# Fitting an antibody to the GON-1 disintegrin domain

This site on the disintegrin domain of GON-1, an ADAMTS protease from Caenorhabditis elegans, poses a problem of mixed chemistry. Its loops and strands place prolines, methionines and aromatic rings beside arginines, so a binder has to cover greasy surface while accommodating charges that prefer water.

Target sequence: FVRDEPGKKYDAHQQCKFVFGPASELCPYMPTCRRLWCATFYGSQMGCRTQHMPWADGTPCDESRSMFCHHGACVRLAPESLTKI

Starting antibody Fv: VH: QVQLVESGGGVVRPGRSLRLSCAASGFTISRNNMNWVRQAPGKGLEWVAYIRSDGGDKYYRDSVKGRFTISRDDSKNTLYLQMNSLRTEDTAVYYCARADYLEDSYDASFDVMDVWGLGTTVTVSS VL: DIVMTQSPLSLSVTPGEPASISCRSSQSIKESGYSALLDWYLQKPGHSPQLLIYLVSNRLSGVPDRFSGSGSGTEYTLKISRVEAEDVGVYYCMQFLFLPFTFGQGTKLEIK

The predicted pose of the binder on its target:
Amino acid sequence: FVRDEPGKKYDAHQQCKFVFGPASELCPYMPTCRRLWCATFYGSQMGCRTQHMPWADGTPCDESRSMFCHHGACVRLAPESLTKI
Amino acid sequence: QVQLVESGGGVVRPGRSLRLSCAASGFTISRNNMNWVRQAPGKGLEWVAYIRSDGGDKYYRDSVKGRFTISRDDSKNTLYLQMNSLRTEDTAVYYCARADYLEDSYDASFDVMDVWGLGTTVTVSS
Amino acid sequence: DIVMTQSPLSLSVTPGEPASISCRSSQSIKESGYSALLDWYLQKPGHSPQLLIYLVSNRLSGVPDRFSGSGSGTEYTLKISRVEAEDVGVYYCMQFLFLPFTFGQGTKLEIK
């Protein structure tokens, strides 16, 4: 019942390459998940741009890969104890 | 009580090296992107270098690229700037600055330099 | 590099009177749907810079409400509705949409 999430196949850097071309990278000084901010280079100058799309669902948003983007928010995978009320 | 304190400035001749330190207290730098900004005597502010919170991406203004290296040691809660091949044009007060994500009124947040250090003076002269 | 041009470079104001400082960018520093990535700093005499206004118009906590920021496109303004003695110093705008991050030249505010 759960579809494969595209962010599990392609990280945010790769998503930037899809949107702005192979020379693009994830912009390092922008927040995660809510919008995909990608570096665009103008000679030695680097600018950040977005097409106003969130990071793909399932994209890791922390270095330990314990948090993932879901509808524009960086959320932790719930352990079994957090799924019970 | 959040504070950044720079040290390591001094007077040196052109071509020499200095290493600046920026010690943080009242917070841990491990979650923050960090910057160096300098100010030549009687002049305005000039951004110098940036390092990401995980130590990954580093960026420099063109005039210092290849000569300066920004680094961090999160276990010591300290930011560094190694300055090699110093020139008279590098004479300035050097500030470290913490960046933190501050929320805009449009429910967006961006990395803003919200805490600045006290500054350390570097003089490069013959 | 994005050039940030401040005007005036120096200004002398009678206490209680308003002040206005402009900042012009050499190209747009705004991505559609967001505030421009433009901050205002004050450097009081003998002190390090301090953040006043972030993302065009947001006052940092503790900044008096007599300070306000506005603007769009390439034109931005910092206003002080009633200047007080503690407002003396040099005001800088800064853009951070593009690397290198760039500051304006500074505007020195003095009390007359």

Binder residues are marked HC (heavy chain) or LC (light chain), and numbering runs sequentially along each chain. The structures and binding outcomes described here are all computed predictions, not measurements.

## 1. HC F110->Y / LC S32->H

With these substitutions in CDR-H3 and CDR-L1, predicted affinity falls sharply. In the starting design, HC F110 rests against target M30 and W37, and the backbone of LC S32 hydrogen-bonds to target H52. The mutant cannot be placed reliably. A hydroxyl may be costly in that greasy patch, but either substitution could be responsible, and neither is kept.

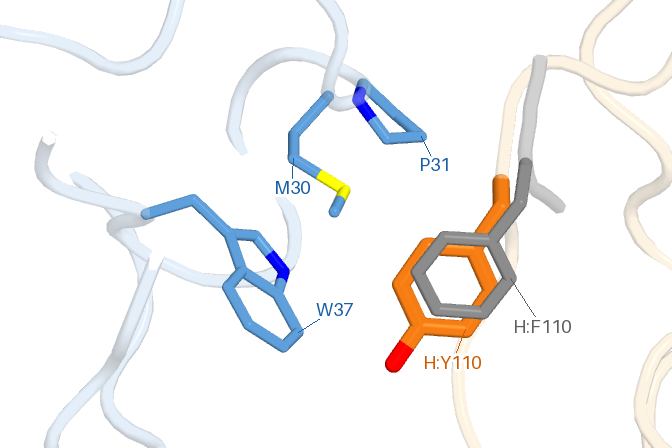
HC F110->Y is shown with target M30, P31 and W37, with the old side chain gray, the new one orange and target residues blue. Here and below, any dashes link polar atoms that lie close in one sampled model; the text follows the consensus of the predictions, so the two can differ.

## 2. LC S32->Y

Tyrosine at this CDR-L1 position is expected to reduce affinity. Serine bonds to target H52 through its backbone, which tyrosine could also do in principle. A bulky ring may shift the loop, although the mutant's structure is too uncertain to tell. Serine stays.

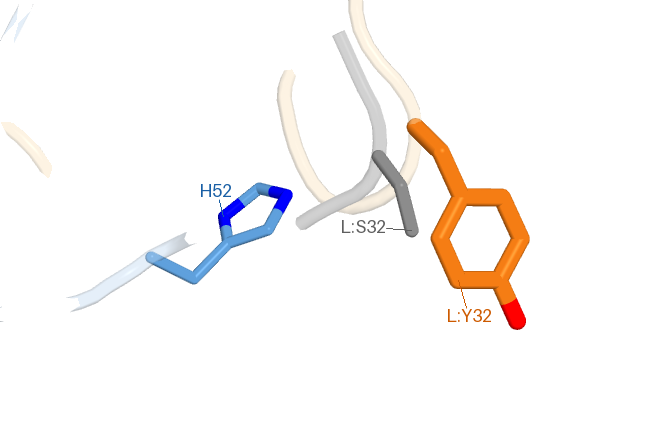
LC S32->Y is shown beside target H52.

## 3. HC F110->I

This CDR-H3 mutant is predicted to bind more weakly than the start, and it is set aside. Its contacts cannot be assigned with confidence. Isoleucine is still hydrophobic, but its branched shape probably cannot replace a flat ring against target M30 and W37.

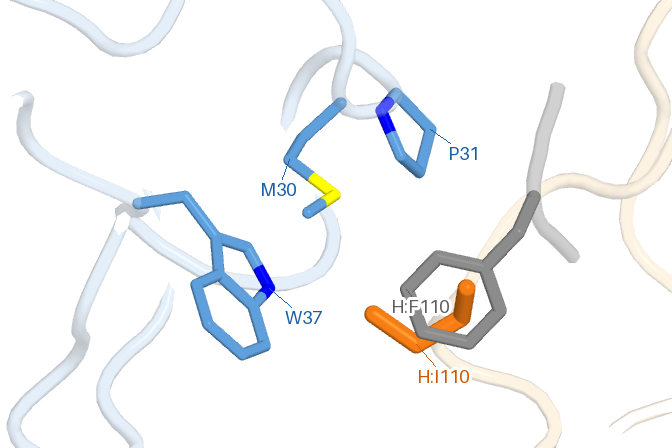
HC F110->I appears with target M30, P31 and W37.

## 4. HC Y101->E

Predicted affinity rises with glutamate at this CDR-H3 position. Tyrosine lies against target M30 and P31, whereas glutamate retains only P31. Elsewhere, HC E103 gains a salt bridge to target R34 and LC Y34 gains a hydrogen bond to target H52, while LC L97 loses its packing against target C48.

The benefit may therefore be indirect, with a slimmer side chain letting nearby polar groups settle into place. This becomes the best design so far.

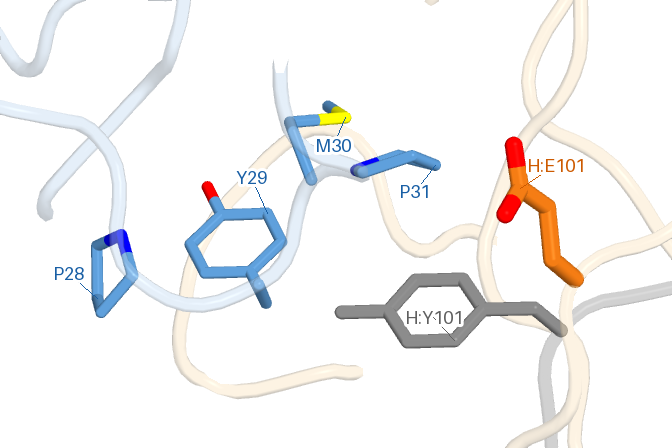
HC Y101->E is shown near target P28, Y29, M30 and P31.

## 5. HC E101->A

Trimming the new glutamate to alanine has a negative predicted effect. Alanine makes no consistent contact with the target, and renewed packing of LC L97 against target C48 does not compensate. The position seems to need enough length to reach target P31, though charge may also matter. Glutamate is retained.

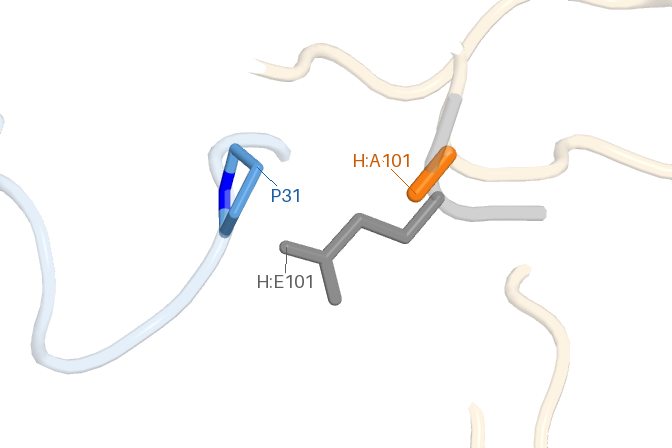
HC E101->A is drawn beside target P31.

## 6. LC F101->Y

Predicted binding is much weaker when this CDR-L3 ring gains a hydroxyl. Phenylalanine sits against target Y29, and the mutant has no dependable binding geometry. The hydroxyl may lack room, or be buried without a hydrogen-bond partner to replace water. Phenylalanine stays.

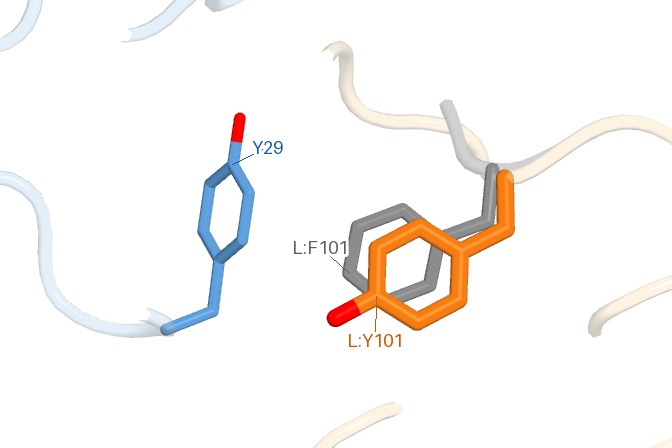
LC F101->Y appears next to target Y29.

## 7. HC Y59->H

Histidine in CDR-H2 leaves predicted affinity about the same. Tyrosine touches target P28 and M46, while the smaller ring keeps only P28, suggesting that this residue's contact with M46 contributes little. The substitution is not carried forward.

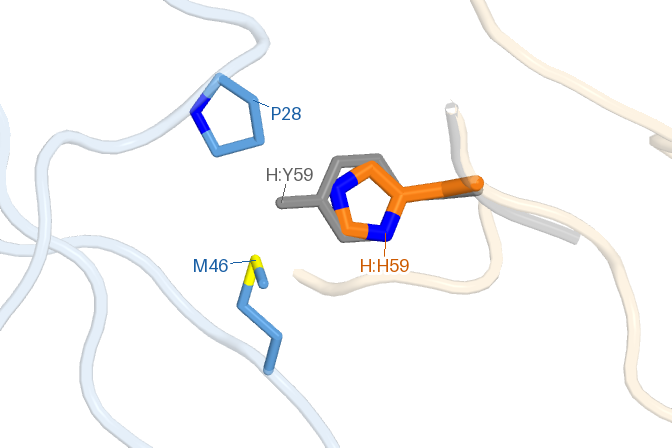
HC Y59->H is shown with target P28 and M46.

## 8. HC D111->K

The predicted effect of this CDR-H3 charge reversal is neutral. Aspartate only grazes target Y29, M30 and P31, whereas lysine lies against P31. Any benefit from its longer hydrocarbon stem may be offset by holding a charge near nonpolar surface. The best design so far is unchanged.

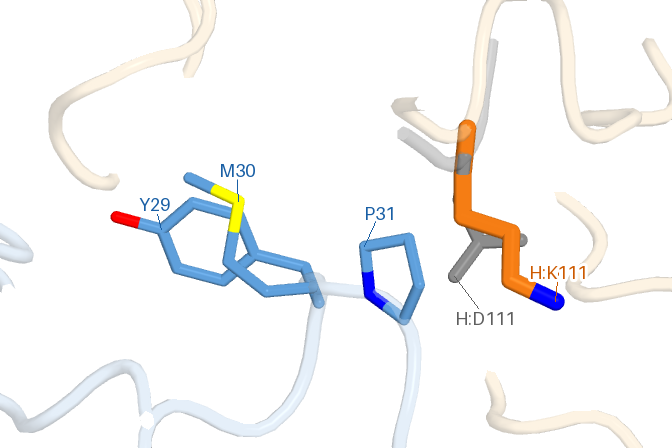
HC D111->K is drawn near target Y29, M30 and P31.

## 9. HC R52->F

Phenylalanine at this CDR-H2 position is expected to reduce affinity greatly. Arginine leans on target P28, and although aromatic rings often pair well with proline, this mutant yields no trustworthy complex. A rigid ring may not fit where a flexible chain does, so arginine remains.

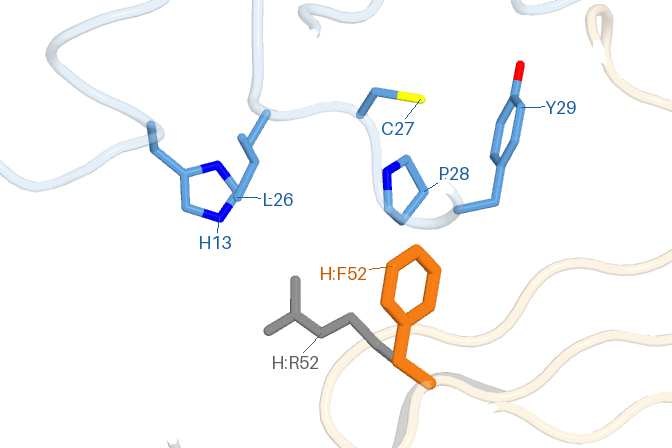
HC R52->F, overlaid on the earlier design's pose, is shown with target H13, L26, C27, P28 and Y29.

## 10. HC D111->M

With methionine here in CDR-H3, the antibody is predicted to bind more tightly. The glancing contacts of aspartate give way to packing against target M30 and P31. Lysine also offers length but brings no gain, so the likely advantage is reach combined with an uncharged, hydrophobic tip. HC M111 joins HC E101 in the best design so far.

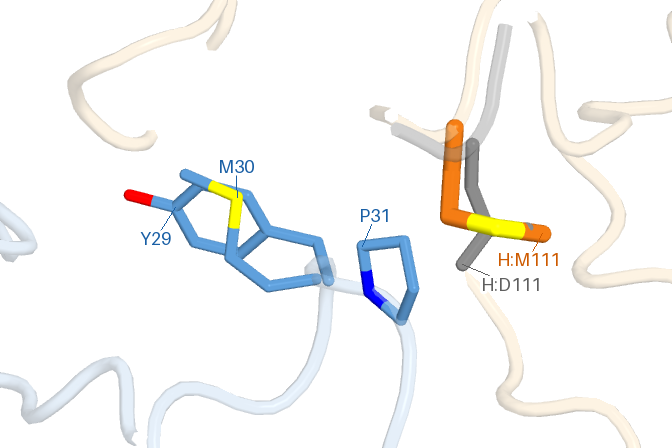
HC D111->M appears with target Y29, M30 and P31.

## 11. HC E101->W

Predicted affinity falls steeply with tryptophan, and glutamate is kept. The model cannot say what becomes of the contact with target P31. Tyrosine, alanine and tryptophan all fare worse than glutamate, suggesting that this CDR-H3 position suits a flexible, polar side chain of moderate size.

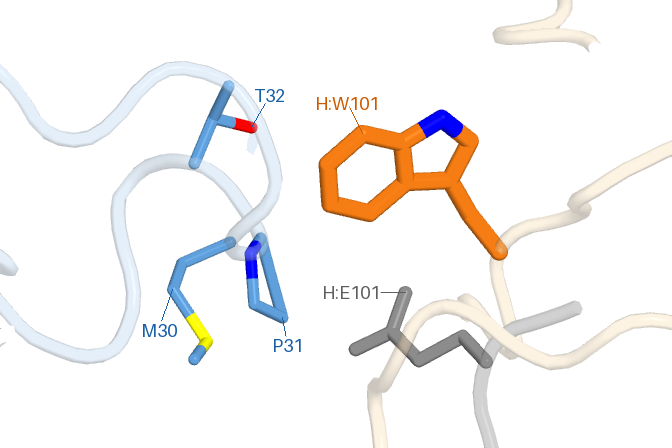
HC E101->W is shown near target M30, P31 and T32.

## 12. HC R52->D

Reversing this CDR-H2 charge has a strongly negative predicted effect, so arginine stays. The mutant's placement is unresolved. Aspartate may be too short to reach target P28, and it adds another acid to a loop containing HC D54 and HC D57. Since phenylalanine also fares badly, both arginine's reach and its positive charge may count.

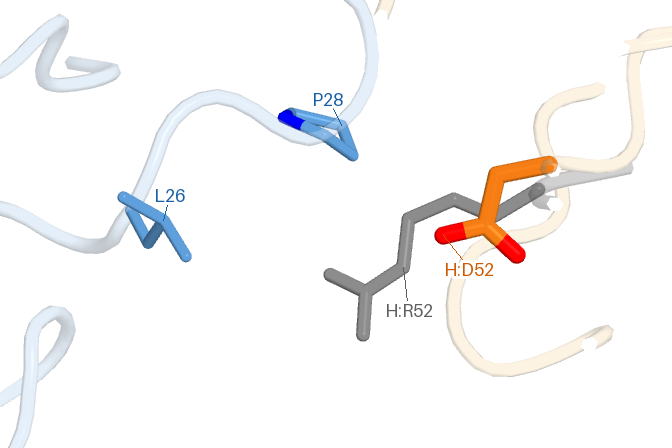
HC R52->D, overlaid on the earlier design's pose, is drawn with target L26 and P28.

## 13. LC L99->V

Shortening this CDR-L3 side chain makes predicted binding weaker. Like leucine, valine contacts target Y29 and M46 and forms a main-chain hydrogen bond with M46. A close approach of like charges between HC D54 and target E63 even disappears. The contacts do not explain the decline, and leucine is retained.

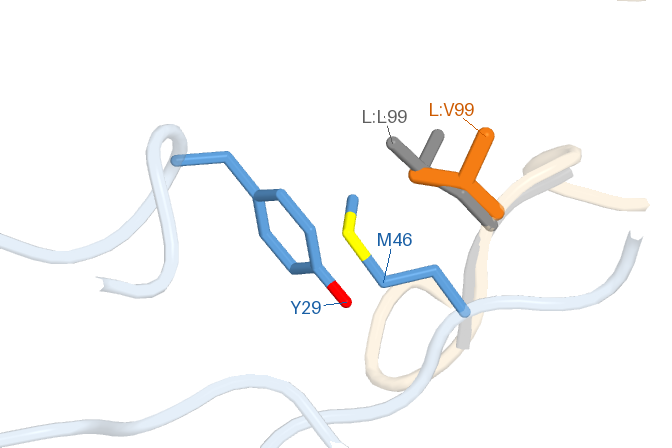
LC L99->V is shown with target Y29 and M46.

## 14. HC F110->V

Valine at this CDR-H3 position is expected to reduce affinity. It still reaches target M30 but loses W37. Other contacts shift too: LC L37 meets target W37, LC F96 meets target M30, and LC E31 exchanges its hydrogen bond to target T50 for packing. HC R52 leaves target P28, and LC Y34 loses its hydrogen bond to target R35.

Together with the isoleucine result, this suggests that the ring supports the surrounding interface. Phenylalanine stays.

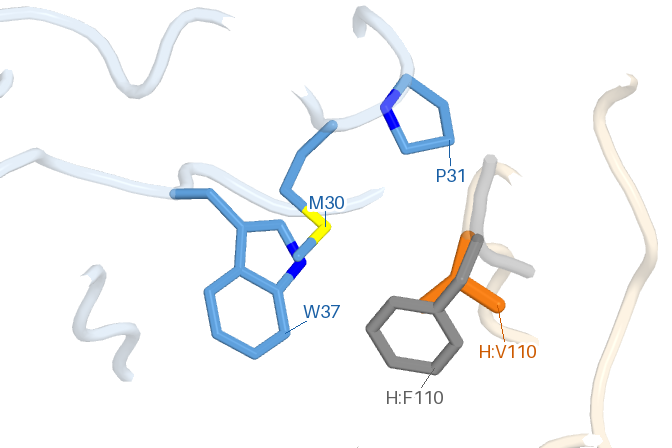
HC F110->V is drawn beside target M30, P31 and W37.

## 15. HC A108->D / LC F96->S

This pair, in CDR-H3 and CDR-L3, is expected to enhance affinity. HC A108 only brushes target R34, whereas aspartate forms a salt bridge with target R35. LC position 96 makes marginal contact with target Y29 both before and after, and the backbone bond from LC S32 to target H52 is lost. The salt bridge is a plausible source of the gain, but neither substitution is tested alone. Both are kept.

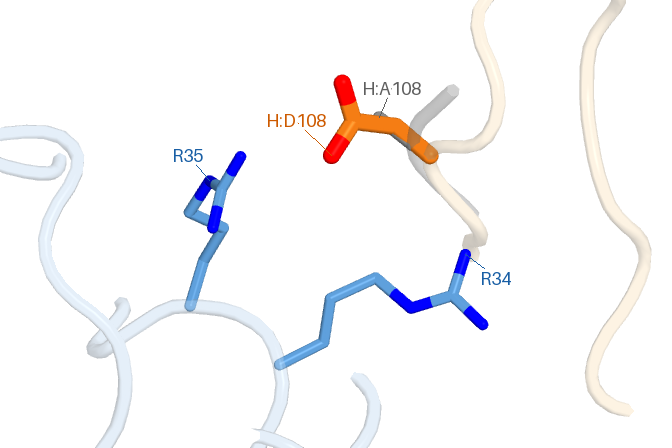
HC A108->D is shown with target R34 and R35.

## The resulting design

The best design overall is mutant 15, which carries HC Y101->E / HC A108->D / HC D111->M / LC F96->S. Its predicted binding is far stronger than that of the start, although confidence in the modelled interface is only moderate.

Final sequence: VH: QVQLVESGGGVVRPGRSLRLSCAASGFTISRNNMNWVRQAPGKGLEWVAYIRSDGGDKYYRDSVKGRFTISRDDSKNTLYLQMNSLRTEDTAVYYCARADELEDSYDDSFMVMDVWGLGTTVTVSS VL: DIVMTQSPLSLSVTPGEPASISCRSSQSIKESGYSALLDWYLQKPGHSPQLLIYLVSNRLSGVPDRFSGSGSGTEYTLKISRVEAEDVGVYYCMQSLFLPFTFGQGTKLEIK

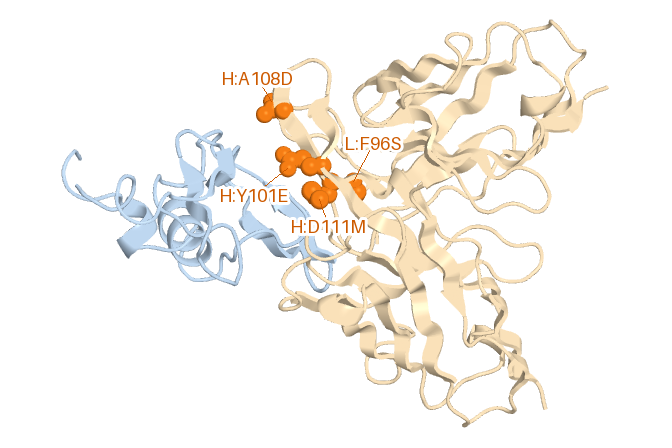
The whole final complex is shown with the target pale blue, the binder pale orange and side chains that differ from the start as orange spheres.

## What this target wants from a binder

The predictions favor close, largely nonpolar packing around the target loop from P28 to P31. That means phenylalanine at HC 110 against target M30 and W37, methionine at HC 111 against target M30 and P31, and LC L99 and LC F101 against target Y29. Flexible charged side chains are preferred beside the prolines, with HC R52 at target P28 and HC E101 at target P31. HC 59 tolerates either tyrosine or histidine.

Near the target's arginines, the best model supplies acids, pairing HC E103 with target R34 and HC D108 with target R35, though HC D108 is assessed only alongside LC S96.

The predictions argue against branched aliphatic residues at HC 110, large rings or alanine at HC 101, phenylalanine or aspartate at HC 52, valine at LC 99, and tyrosine at LC 32 or LC 101. On this surface, a side chain's shape appears to matter as much as its chemical class.